# Designing a minibinder against ADP-ribosylation/crystallin J1

This site on ADP-ribosylation/crystallin J1 from Weeksellaceae posed a mixed chemical problem: a strand edge offering backbone hydrogen bonds, hydrophobic side chains beside it, and charged residues around both. The starting design was an 85-residue minibinder.

Target sequence: MKTITLYRPVGEKEMILIIENNYKKFPPRLEWQPIFYPVLNVDYASEIAEKWNTRDEAGNYLGFVTEFEVLEEIVNKYPAQNVGARNHNELWVPSEEMDTFNQAIV

Starting binder sequence: RPDPDDPADIRFEAHIADNSDQALRALIRILRAIAERDAVEVEYRDGRVDIEAGNIRLVVEIDGDDNVSPEARDEFRRFLEELNQ

In silico complex, binder last:
């Protein structure tokens, strides 16, 4: 079964929830957060964590880069979106599809 | 260390720009959450602390960091001693 490796920069609160779910799934999005943004390369995730999470007082200046594999058939539902530099590639997963996305993490 | 019969699906690496009182206290919360599920190993070396927790490894400078108050440094050390008991 084929998988794609994805990354996501997260702050303290989200990381605690991931730990509390035994490293198996990401928490649901907040009501005002309609899109979940995994990214396609570790350098981009690290850049986000270093520029945003480690500068965010509300997250106590902690950043974490998460790494996980997702079933390729699920990843293929979300065409990669480039949002800047050549490696700024991410997926746009609607919040209402988070349960299905989480179930595809292996 | 995660249970080898139920390995972590989501792995992670910590990123900390600078040590600060706020960041150290938040790190205590993270390490406490990990410690409820995995072993946390702490080793003191030359004014530094090496921490292995779950699937991460951290090095924290304790001595000589002007960005951290003595109070926060003492709080962090007491927490690490609690973990080693």
């Amino acid at each position: 079964m084929k998988t794609i490796t994805l990354y996501r920069p997260v702050g303290e609160k989200e990381m605690i929830l991931i730990i509390e779910n035994n490293y198996k799934k990401f928490p649901p999005r907040l009501e005002w957060q309609p899109i979940f943004y995994p990214v396609l390369n570790v350098d981009y995730a690290s850049e986000i964590a270093e520029k945003w999470n480690t500068r965010d007082e509300a997250g106590n200046y902690l950043g974490f880069v998460t790494e996980f594999e997702v079933l390729e058939e699920i990843v293929n539902k979300y065409p990669a979106q480039n949002v800047g530099a050549r490696n700024h590639n991410e997926l746009w997963v609607p919040s209402e599809e988070m349960d299905t996305f989480n179930q595809a993490i292996v | 260390r995660p249970d080898p019969d139920d390995p972590a699906d989501i792995r992670f690496e910590a990123h900390i720009a600078d040590n600060s009182d706020q960041a150290l206290r938040a790190l205590i919360r993270i390490l406490r959450a990990i410690a409820e599920r995995d072993a946390v190993e702490v080793e003191y070396r030359d004014g530094r602390v090496d921490i292995e927790a779950g699937n991460i490894r951290l090095v924290v400078e304790i001595d000589g960091d002007d960005n951290v108050s003595p109070e926060a440094r003492d709080e962090f050390r007491r927490f690490l001693e609690e973990l080693n008991q």

All structures and effects were computed by modelling the complexes and comparing their interfaces, and none was measured. Each trial edited the parent, meaning the best design so far.

## The binder's first helix

In trial 1, A23R with L27P weakened predicted binding. Both helix positions had only grazed target L62, and neither new residue held a steady contact. Binder Q22 also lost its hydrogen bond to the backbone of target E57. Proline lacks the amide hydrogen a helix needs, so distortion was a plausible cause.

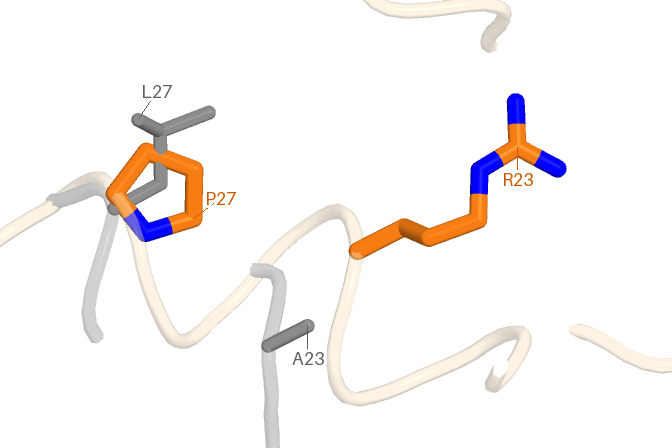
A23R and L27P, with the old binder laid onto the new pose, old side chains gray and new ones orange; target residues, blue in close-ups, are too distant to appear. Each close-up shows one of several predicted models, with close polar atoms joined by dashes; the discussion ignores those that don't recur across predictions.

In trial 2, the outcome of I30K with I34V was a predicted loss of binding, and the complex could not be modelled confidently. Binder I30 had rested on target M15, I16, I19 and F64, and binder I34 on target I19. A charge on that hydrophobic patch would probably be costly, though the new contacts were unknown.

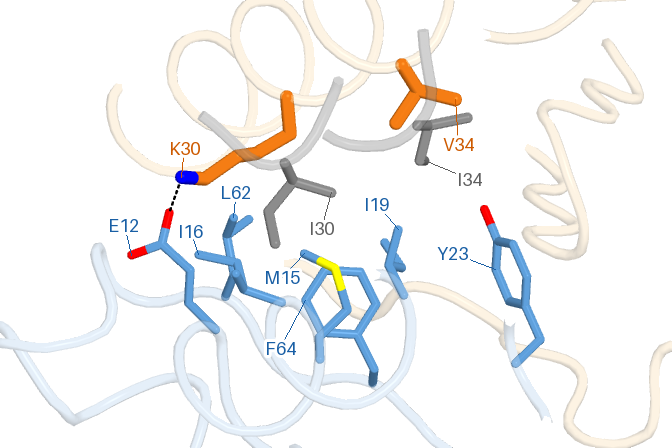
I30K and I34V near target M15, I16, I19 and F64.

## The leading loop, first strand and adjoining helix

In trial 3, incorporating D9E and R29G left predicted affinity about the same. Loop residue 9 gave up a salt bridge to target K24 and a backbone hydrogen bond to target Y23, while helix residue 29 lost its salt bridge to target E12. These charge pairs seemed dispensable, perhaps because water competes for them.

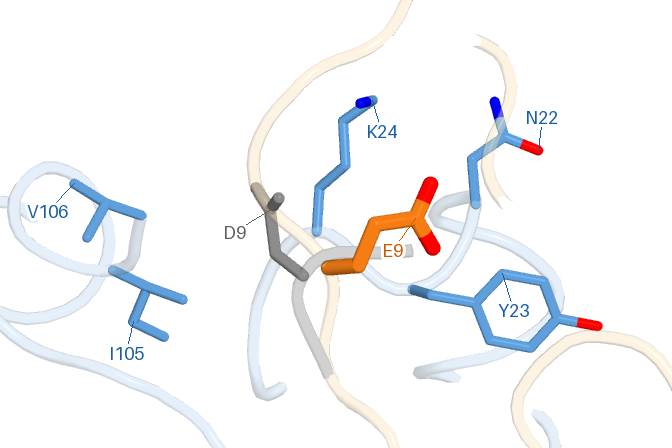
D9E beside target Y23, K24, I105 and V106.

In trial 4, once F12Q and L27V were introduced, the modelled interaction weakened. Binder F12, on the strand, had packed against target M15, Y23, F64 and T66, whereas glutamine found no steady partner. Binder V27 met target L62, but the pose shifted and the leading loop lost contacts with target Y23 and K24. Either edit could have contributed.

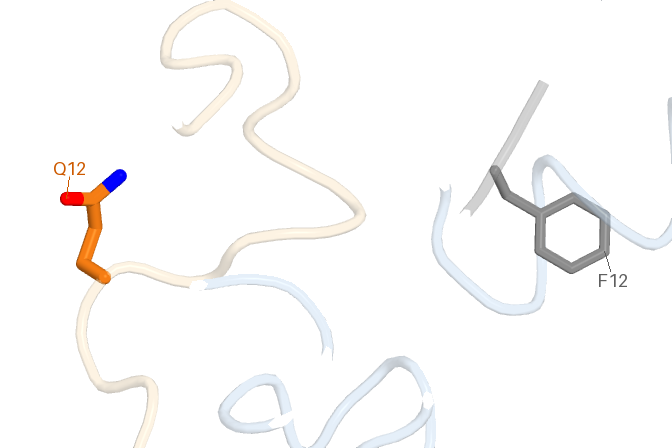
F12Q, with the old binder laid onto the new pose and no target residue near enough to draw.

In trial 5, when E13L, H15Y and Q22R entered the parent, predicted binding improved. Binder L13 kept the backbone bond to target V65 and added packing on target Y7 and E67, plausibly also relieving repulsion between glutamates. Position 15 traded contacts with target S46, E50, G63 and V65 for packing on target L62 and F64, a hydrophobic surface suited to tyrosine's ring. Binder R22 added a salt bridge to target E57. All three edits were carried forward, their separate contributions unresolved.

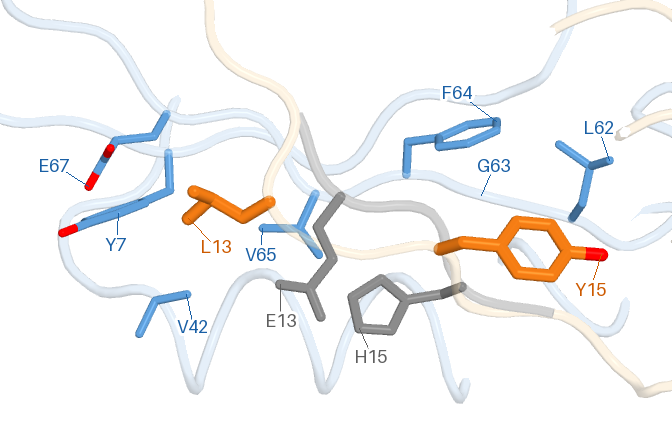
H15Y and E13L among target Y7, L62, F64, V65 and E67.

In trial 6, P7Y, A14G and D18P left an equally good binder by prediction. Loop positions 7 and 18 lost backbone hydrogen bonds to target K24 and Y61 respectively, and strand position 14 lost its hold on target V65. The contacts did not explain this tolerance, and the parent stayed.

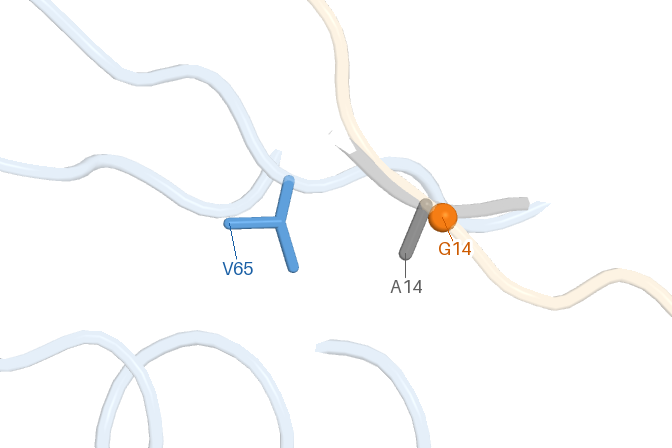
A14G beside target V65.

In trial 7, D9P with A23S improved predicted binding. Binder P9 gave up aspartate's bonds to target Y23 and K24 but packed on target K24, I105 and V106. Its ring may have suited those nonpolar surfaces and stiffened the loop. Position 23 remained at the fringe, near target N60 and L62. Both edits joined the parent.

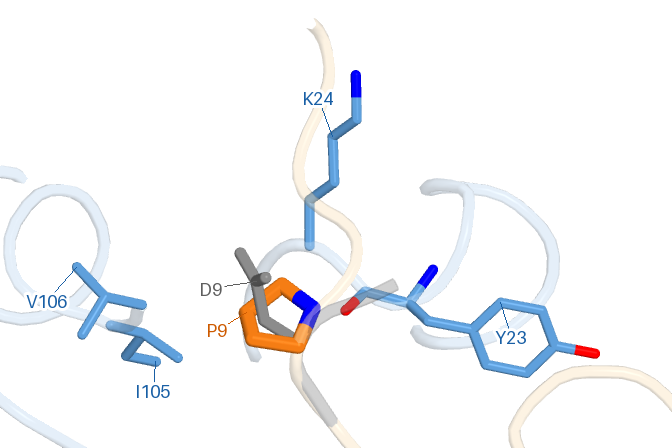
D9P beside target Y23, K24, I105 and V106.

In trial 8, the outcome of A8L, A17G and I30V was a loss of predicted binding. Binder residue 8 still lay on target Y23, and residue 17 still only brushed the target. Binder V30 retained target M15, I16 and F64 and added target E12. Farther away, binder D6 lost target K24, and binder P9 lost target I105 and V106, so a loosened loop may have mattered.

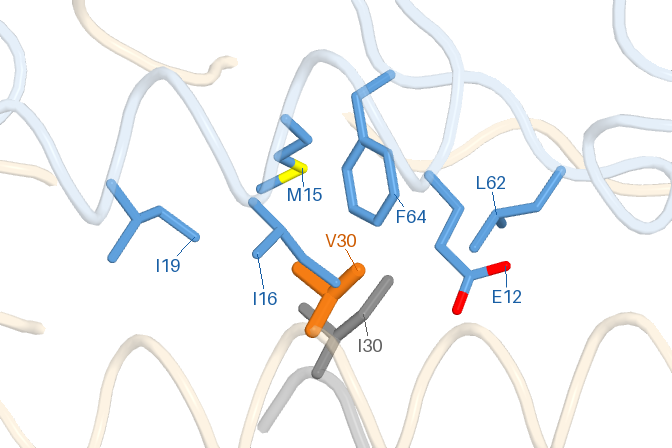
I30V among target E12, M15, I16 and F64.

## Along the paired strands

In trial 9, incorporating A14V and Y15L sharply reduced predicted affinity. Binder V14 kept alanine's backbone bond and packing with target V65, and binder L15 still touched target L62 and F64. Binder D6 lost its salt bridge to target K24, but the contacts hardly accounted for so large a drop.

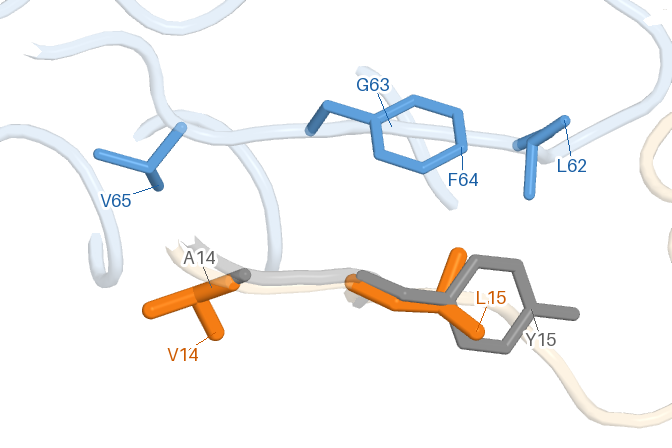
A14V and Y15L beside target L62, F64 and V65.

In trial 10, once Y15L and I34M were introduced, the modelled interaction weakened greatly. Binder M34 touched target I19 as isoleucine had, and binder L15 again met target L62 and F64. Two large losses sharing Y15L suggested that leucine could not replace the broad aromatic ring, although neither trial isolated it.

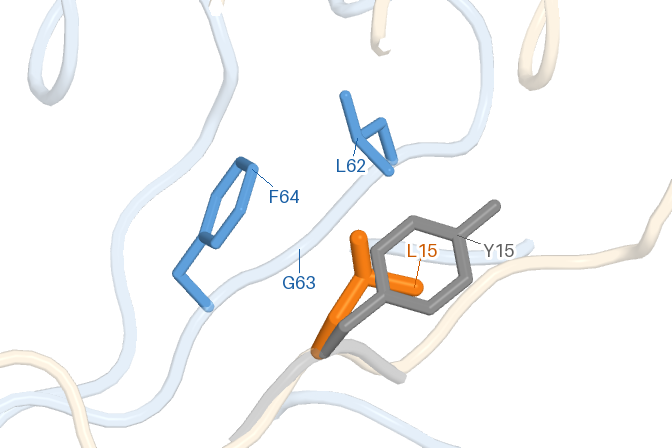
Y15L beside target L62, G63 and F64.

In trial 11, when Y15T and I16V entered the parent, predicted binding declined steeply. Binder T15 reached target F64 but no longer target L62. Binder V16 kept the backbone bond to target G63 and packing on target A49 and E50, exchanging target S46 for T54. The result again fitted a preference for tyrosine over smaller side chains at position 15.

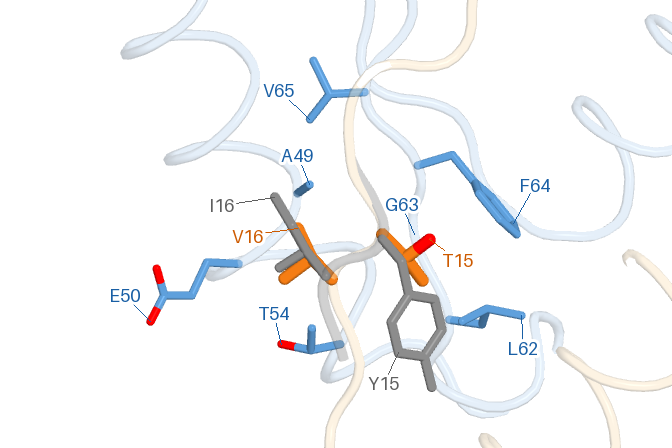
I16V and Y15T among target A49, E50, T54, L62 and F64.

In trial 12, R11Y and A26F left a weaker binder by prediction. Strand position 11 kept its backbone bond to target E67 but lost the salt bridge and packing there. Binder F26 met the same target residues as alanine, N60 and L62, while binder R22 lost its bonds to target E57. Losing two charge pairs with an acidic surface was a plausible cause.

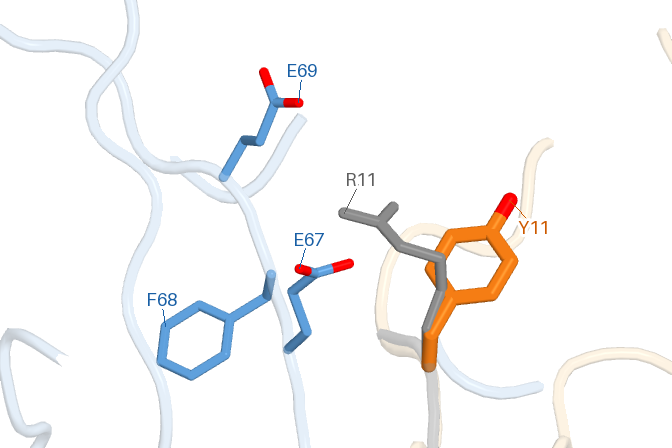
R11Y beside target E67, F68 and E69.

In trial 13, F12G with R22H had little effect on predicted binding, and the parent stayed. Glycine abandoned phenylalanine's extensive packing, and histidine lost arginine's bonds to target E57 and N60, retaining only target Y61. New contacts from binder A17 and D18 to target L62 and Y61 may have compensated. The missing ring alone was therefore a doubtful explanation for trial 4.

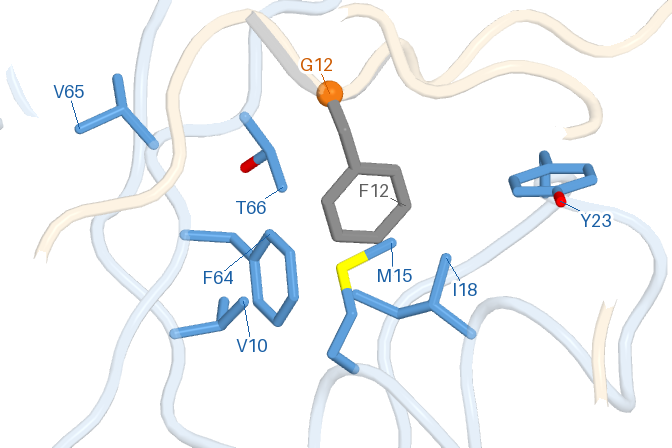
F12G near target M15, I18, Y23, F64 and T66.

In trial 14, the outcome of L13A with I56T was a predicted loss of binding. Binder A13 kept the backbone bond to target V65 but no longer reached target Y7 or E67. On the binder's fourth strand, position 56 went from packing on target M15 and Y23 to grazing the latter. Both edits removed nonpolar surface, which probably cost packing.

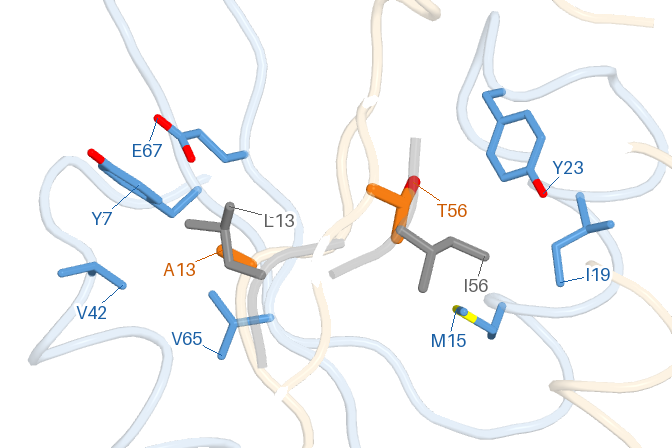
L13A and I56T with target Y7, M15, Y23, V65 and E67.

## The helix's far end and neighbouring contacts

In trial 15, incorporating A33V and D38Q boosted predicted affinity. Binder V33 just reached target I19, where alanine had made no steady contact. In the following loop, binder D38 had only skimmed target Y23, whereas glutamine packed on it and formed a hydrogen bond. The longer, neutral side chain may have fitted the tyrosine better. Both edits were carried forward.

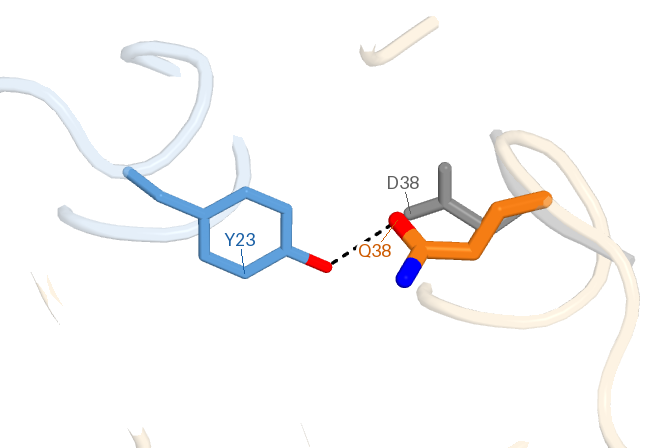
D38Q beside target Y23.

In trial 16, once L27A, I30V and R37V were introduced, the modelled interaction weakened markedly. Position 27 lost target F64, and position 30 lost target I16, L62 and F64, keeping only target E12 and M15. Position 37 lost its packing on target I19 and its hydrogen bond to target N22. Shortening three side chains apparently left the helix covering too little of the patch.

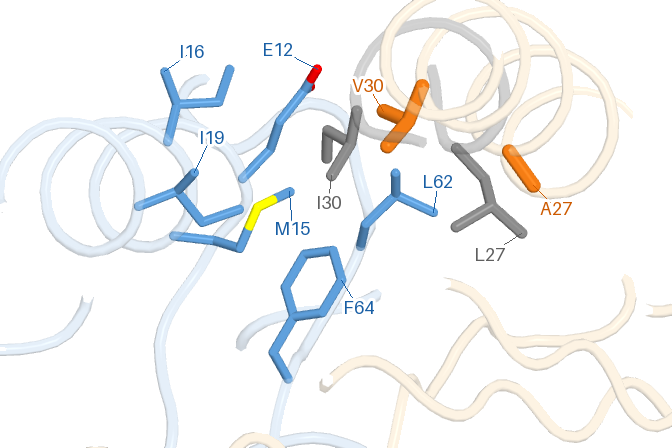
I30V and L27A near target E12, M15, I16, L62 and F64.

In trial 17, when L13F and R37M entered the parent, predicted binding declined. Binder F13 added packing on target V42, V65 and T66, while binder F12 lost target F64. Binder M37 still lay on target I19 but lost arginine's hydrogen bond to target N22. That bond may have mattered, or the larger ring may have fitted poorly despite touching more residues.

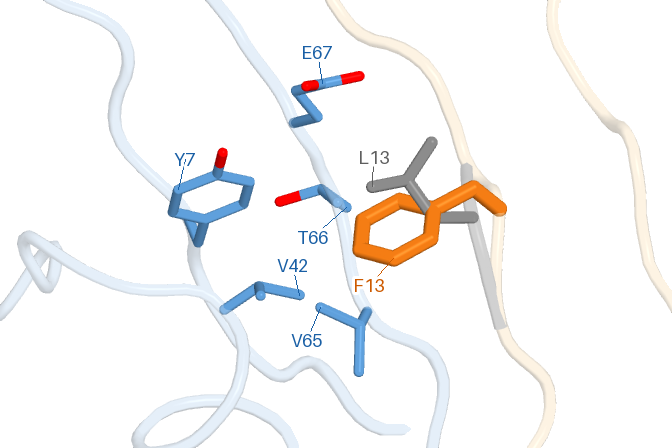
L13F among target Y7, V42, V65, T66 and E67.

## What the target favored

The best design came from trial 15 and carried D9P, E13L, H15Y, Q22R, A23S, A33V and D38Q. It was predicted to bind far better than the start, with a confidently modelled interface.

Final binder sequence: RPDPDDPAPIRFLAYIADNSDRSLRALIRILRVIAERQAVEVEYRDGRVDIEAGNIRLVVEIDGDDNVSPEARDEFRRFLEELNQ

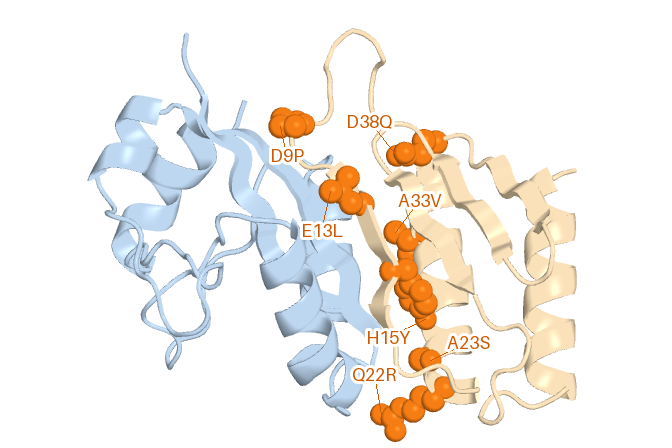
The final complex, with the target pale blue, the binder pale orange and side chains changed from the start as orange spheres.

The predictions favored a binder strand paired with target G63, V65 and E67, and a helix covering the neighbouring hydrophobic patch. Because edits came in groups, each preference remained an inference. The clearest was for an aromatic residue at binder position 15, over target L62 and F64. Sizeable aliphatic side chains suited binder L13 against target Y7, binder L27 and I30 against target F64, and binder I56 against target Y23.

Around that core, the predictions favored binder R11 near target E67 and E69, binder R37 reaching target N22, binder P9 against target I105 and V106, and binder Q38 on target Y23. Binder F12 and R22 made many contacts but could be replaced together at little predicted cost. The changes to avoid were leucine or threonine at binder position 15, proline within the helix, charge at binder position 30, and shorter side chains along the helix's contact face.